# A minibinder against a putative pre-16S rRNA nuclease

The target was a putative pre-16S rRNA nuclease from Armatimonadota.

Target sequence: MRIAALDYGAKRVGVAVANTELGIPLPAGILPNDLEQIVNWLQRENIERVVVGAPYLMWGEKGERVQEIERFAESLSQRLGIPVELLDERLTTIEAERRLRESNARCAKRKQAVDAVAAALLLEIYLRRLGI

Starting binder: DLLERLRRLLEIIEDIDDPEEEIRRGAIAARVALEILEDGDYPFDPDRPILREFLESFIERSDDPDDPAARDELYFFKRFVRRSYAAILRIARQ

Predicted structure:
Amino acid sequence: MRIAALDYGAKRVGVAVANTELGIPLPAGILPNDLEQIVNWLQRENIERVVVGAPYLMWGEKGERVQEIERFAESLSQRLGIPVELLDERLTTIEAERRLRESNARCAKRKQAVDAVAAALLLEIYLRRLGI
Amino acid sequence: DLLERLRRLLEIIEDIDDPEEEIRRGAIAARVALEILEDGDYPFDPDRPILREFLESFIERSDDPDDPAARDELYFFKRFVRRSYAAILRIARQ
């Protein structure tokens, strides 16, 4: 099974892909935040399930960004006809979040350059939750 | 023999206490991994285009070993090599 993770951003979306036979995510690039381009990319790559990171507020509240991500995920699922799941980023391990922070913390340019790596970290967490 | 080629990659990507040298060794291993893909020896066909693009990106980023993206990509590359070896070894023993 081929699974993609999306690190959803306002202008760009980081992408990572894994197959469940190996269970190792690979950073796969950056896409514009454009539903048509994202759908076309996922179809070309034969993706069978999508995971999108969701930055819930600390007490489980949905901010405006999470509501936007939910609408995006619904549109994506309808267009692709495949499961699209949200991954609650509060459920990520402290260690995985620490790795993401370390890769992004040194400068603003670095944060933008590692969106695909962020997606790969999200996908790694998701696969561990499945026992892969 | 694919198992032997992967075993050699494992030796090159061995963890060491020198991050700059790890990036350099990782780039060497990534070039070998590209050769394995070009030869058609890697059996997981759906991964080939993404794996190729990932390896090329990592090799490019490895020119700056202080780039944290290079270190993050090295992390995923090492895990990919280790898991590929284990998976192919399991298949060969059946």

Every structure and every shift in binding described here was computed, not measured.

## The hydrophobic patch around target P27

The F76E variant sharply reduced predicted binding relative to the starting design. F76, on the binder's fourth helix, had rested against target P25, P27, A120 and L121. With glutamate there, the binder could not be placed reliably, probably because a charged group suited this nonpolar patch poorly.

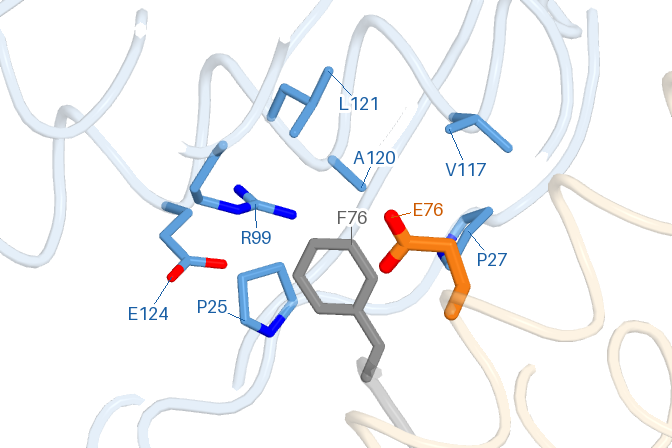
F76E near target P25, P27, A120 and L121, with the old side chain gray, the new one orange and target residues blue. Only one of the repeated predictions is pictured each time, with dashes for its possible hydrogen bonds; the text counts only contacts that most of the models share.

Variant F54R/R79W led to a loss of predicted affinity. Binder F54 had covered target L26 and P27, while binder R79 had formed a salt bridge with target E124, close to the like charge of target R128. No dependable complex emerged. Removing either the aromatic contact or the salt bridge could have been responsible.

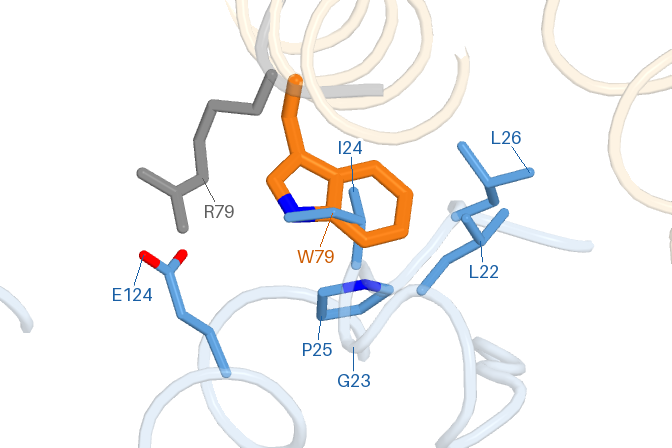
R79W, with the variant overlaid on the earlier design's pose, near target I24, P25 and E124.

When L51Y/F76V was made in the binder, predicted binding went far down. Binder L51 had touched target L26, beside the patch under binder F76, and the variant's position on the target was uncertain. Valine may have been too short to fill that patch, or tyrosine too bulky to replace leucine. The starting design remained the running best.

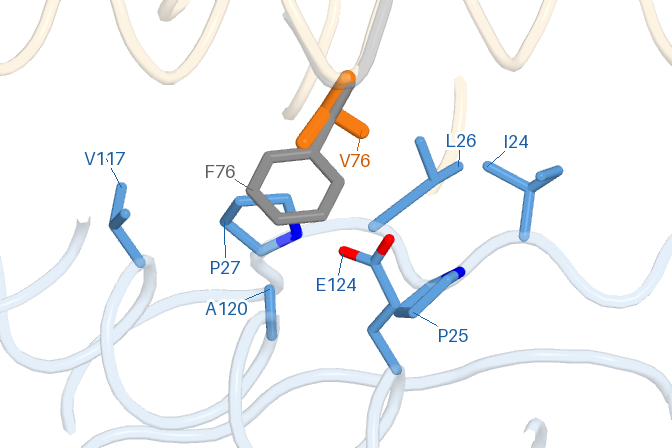
F76V, with the variant overlaid on the earlier design's pose, near target P25, P27 and A120.

Changed by P46Q/E73Y, the binder was predicted to bind much more strongly, and this variant became the running best. Binder P46 had made no lasting contact, whereas Q46 lay against target R2 and formed a backbone hydrogen bond with it. Binder E73 had only grazed target V117, whereas Y73 settled against both P27 and V117 of the target, plausibly extending the nonpolar interface.

Elsewhere, binder E60 gained a salt bridge with target K109, and binder D72 lost a hydrogen bond to target S103. Neither change was tried alone, so the credit could not be divided.

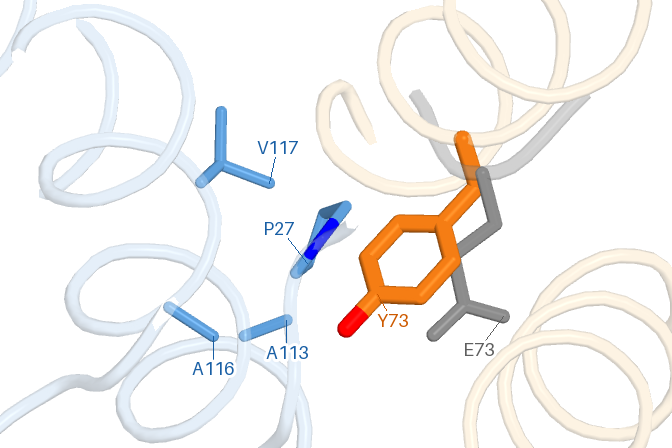
E73Y beside target P27, A113, A116 and V117.

## The acidic loop residue, target E21

For I91R, the direction of predicted binding was upward. Binder I91, near the end of the fourth helix, had no stable partner on the target, but the longer, positively charged arginine reached target E21 and formed a salt bridge. This apparently outweighed losing the hydrogen bond from binder R61 to the backbone of target K109 and the salt bridge from binder D67 to target R110. The change was carried forward.

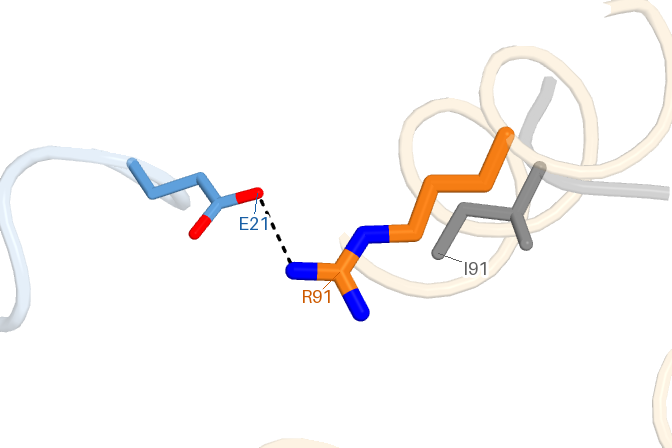
I91R beside target E21.

## The aromatic contacts near target P25 to P27

The F76Y variant showed essentially unchanged predicted binding and was not kept. Tyrosine preserved the ring's contacts with target P25, P27 and A120, and traded the one with L121 for a hydrogen bond to target E124. Salt bridges to target R101, K109 and R110 also disappeared, so gains and losses may have cancelled.

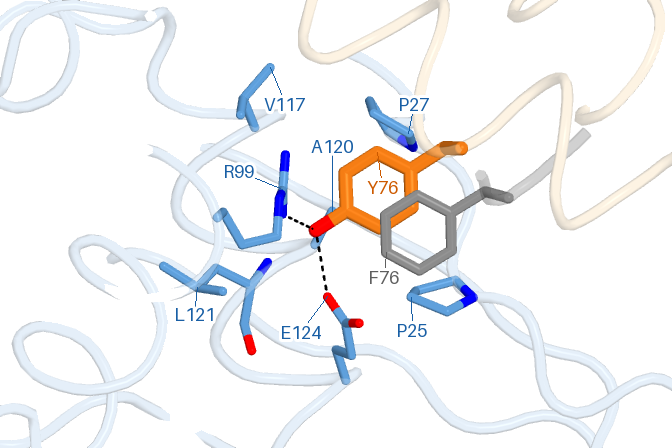
F76Y among target P25, P27, A120, L121 and E124.

What F76H did to predicted binding, relative to the running best, was reduce it greatly. Histidine hydrogen-bonded to the backbone of target P25 and still met target P27 and A120, but it no longer packed against P25 or L121. Binder I50 also lost contact with target A28 and W41. The smaller, more polar ring probably covered the patch too poorly for a hydrogen bond to compensate.

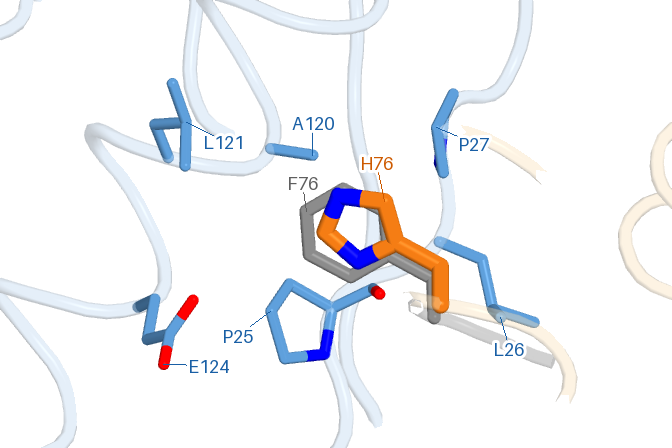
F76H among target P25, P27, A120 and L121.

Variant P49G/F54W brought a large loss of predicted affinity. Binder W54 lay on target L26 and P27 as phenylalanine had, and glycine at binder position 49 gave up only a glancing contact with target E45. Binder D47, however, lost its hydrogen bond to target N19, and binder E60 its salt bridge with target K109. The larger ring may have shifted the binder's third helix, or glycine may have loosened it.

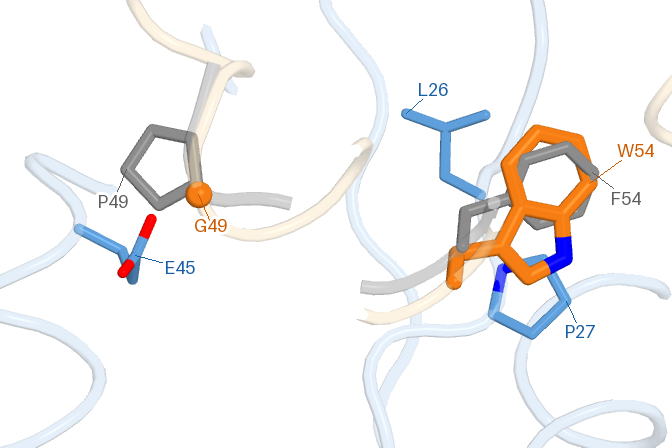
P49G/F54W near target L26, P27 and E45.

## The target surface from K109 to E124

With A69G in the binder, predicted binding stayed about where it was. Binder A69 had only brushed target A113, and glycine made no persistent contact, suggesting that the methyl group contributed little. Salt bridges from binder E60 and D64 to target K109 and R110 were lost at no evident cost. The running best kept alanine.

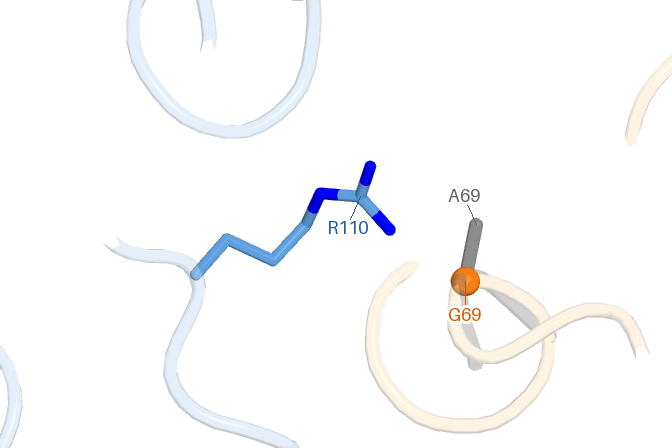
A69G near target R110, with the old binder overlaid on the new pose.

Carrying E56R/F76Y, the binder was expected to bind about as strongly as the running best. Binder position 56 did not engage the target with either charge, and binder Y76 again exchanged contact with target L121 for a hydrogen bond to target E124. Neither change was retained.

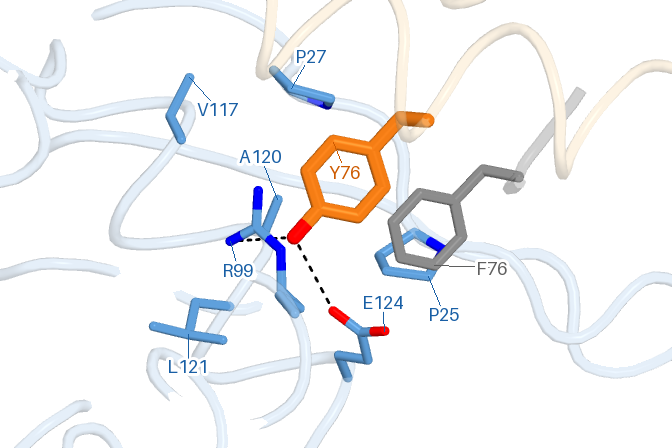
F76Y near target P25, P27, A120 and E124.

For R61L, predicted binding moved upward, making this variant the running best. Binder R61 had leaned on target A113. Leucine kept that contact, lay against target R110 as well and made a backbone hydrogen bond to it. The salt bridge with target R110 passed from binder D64 to D67, and binder P68 came against target R101.

A likely explanation was that leucine removed a positive charge beside the target's basic K109 and R110 while offering a nonpolar surface to the hydrocarbon stem of R110.

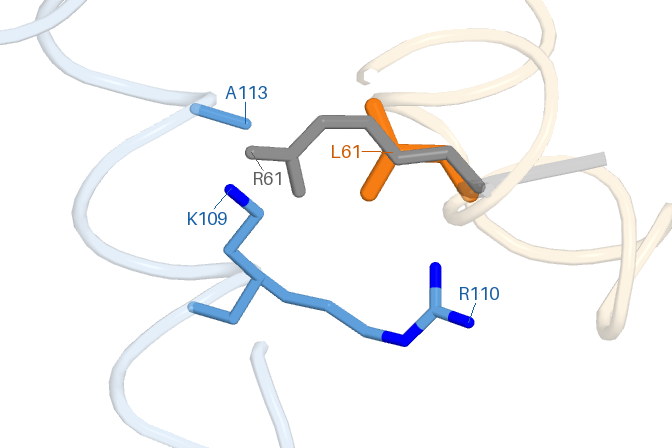
R61L beside target K109, R110 and A113.

On this new background, the F76Y variant showed no real difference in predicted binding. Tyrosine made the same exchange of target L121 for target E124, and binder Q46 picked up a contact with target N46. The hydroxyl seemed to be tolerated without adding anything overall, so phenylalanine stayed.

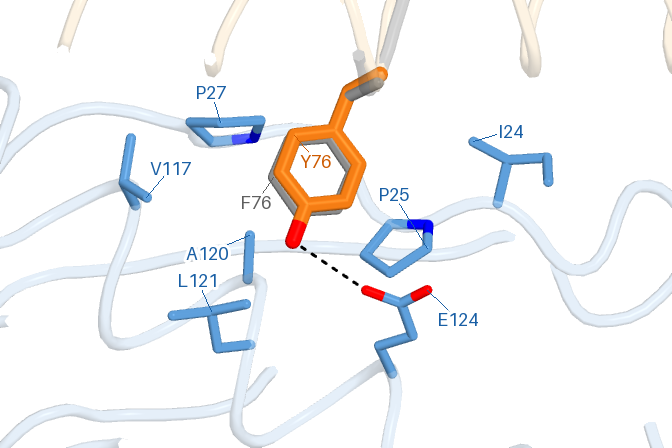
F76Y with target P25, P27, A120, L121 and E124.

## Target V17, A28 and the loop between them

The I50V/R71Q variant did essentially nothing to predicted binding and was set aside. Although one carbon smaller than isoleucine, binder V50 still reached target V17, L26, A28, W41 and E45. Binder position 71 had no consistent target contact as either arginine or glutamine.

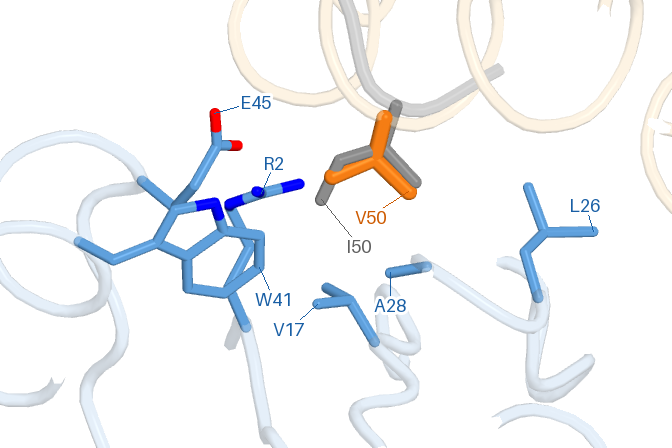
I50V among target V17, L26, A28, W41 and E45.

Variant A87V gave predicted affinity on a par with the running best. Valine turned a faint contact with target L22 into a fuller one, and binder Y73 gained contact with target A113. The contacts did not explain why this extra packing brought no benefit, and alanine was retained.

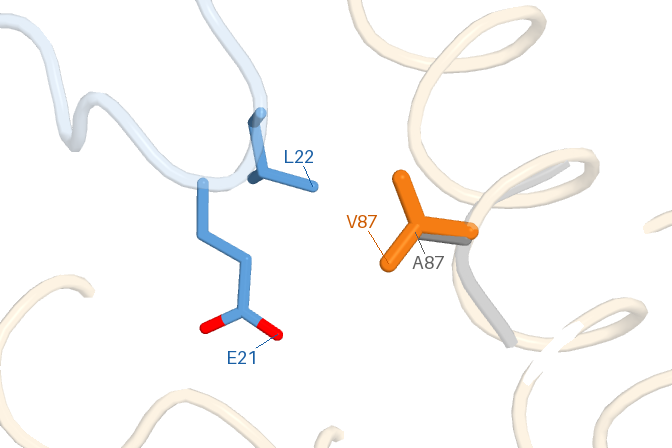
A87V beside target E21 and L22.

When I50V was made alone, predicted binding stayed put. This time valine held on to target V17, L26 and E45 but fell short of A28 and W41. A slightly smaller branched, nonpolar side chain appeared sufficient, though it did not displace isoleucine from the running best.

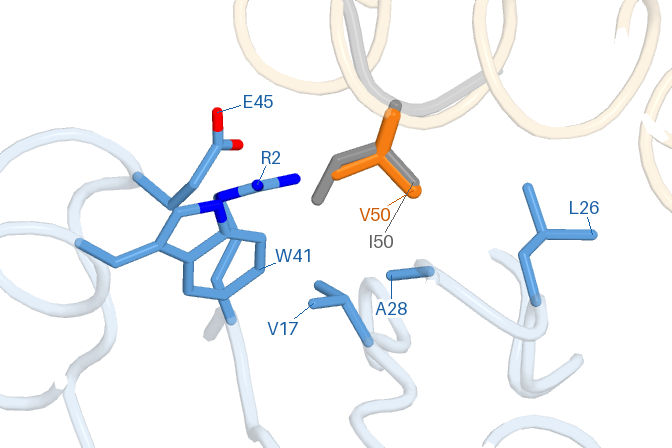
I50V near target V17, L26, A28, W41 and E45.

With I50N, the binder was predicted to bind less strongly, and the change was dropped. Asparagine only skimmed target V17, A28 and E45, where isoleucine had fitted closely, and neighboring binder L51 lost contact with target L26. Since the small valine had been tolerated, polarity was a likelier cause than size.

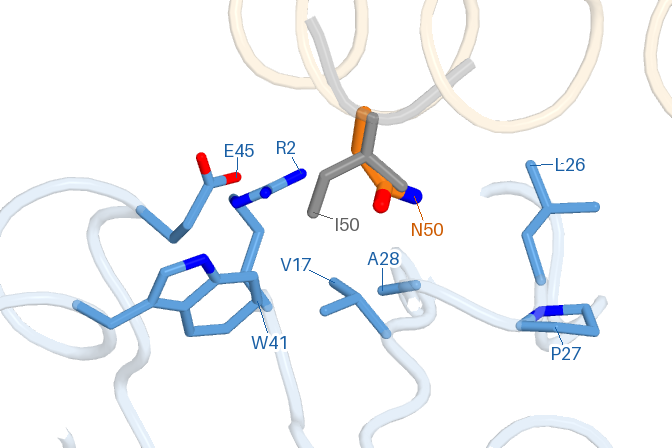
I50N near target V17, L26, A28 and E45.

## The charge pair at target K109

For E60D, predicted binding moved in neither direction to any clear degree. Binder E60 had lain along target K109 and formed a salt bridge with it, while the shorter aspartate scarcely reached target K109 and R110. As with A69G, losing this bridge seemed to cost little. The running best stood.

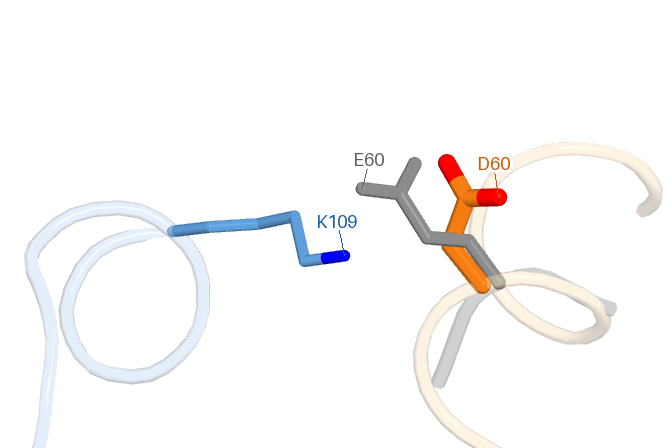
E60D beside target K109.

## The interface as a whole

The overall best design carried P46Q/R61L/E73Y/I91R. It was predicted to bind far better than the starting design, and its interface was modelled with confidence.

Final binder: DLLERLRRLLEIIEDIDDPEEEIRRGAIAARVALEILEDGDYPFDQDRPILREFLESFIELSDDPDDPAARDYLYFFKRFVRRSYAAILRRARQ

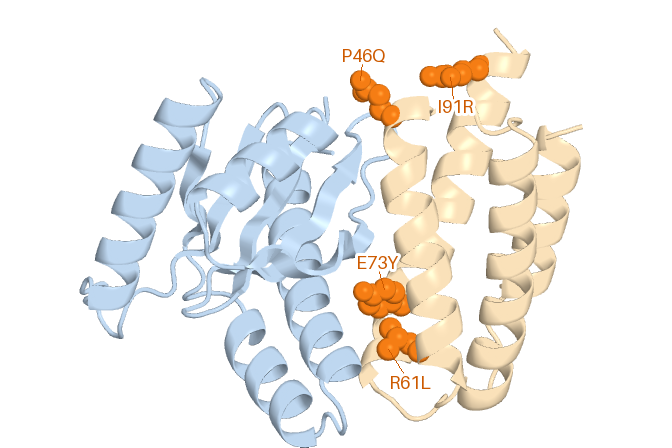
The final complex, with the target pale blue, the binder pale orange and side chains that differ from the start as orange spheres.

The predictions favored a nonpolar center built from the binder's third and fourth helices. Binder position 76 needed a large, mostly hydrophobic ring, phenylalanine or tyrosine, over target P25, P27 and A120. Binder position 50 suited isoleucine or valine against target V17 and L26. Binder L51 and F54 also covered target L26, but were changed only in pairs, leaving their individual needs uncertain.

Around that center, the predictions favored leucine at binder position 61 beside the target's basic helix, arginine at 91 opposite target E21, and glutamine at 46 together with tyrosine at 73. They were largely indifferent to the changes tried at binder positions 56, 60, 69, 71 and 87. They disfavored F54R/R79W, L51Y/F76V and P49G/F54W, and their clearest warning was against charged or strongly polar side chains in the binder's nonpolar center: glutamate or histidine at 76, and asparagine at 50.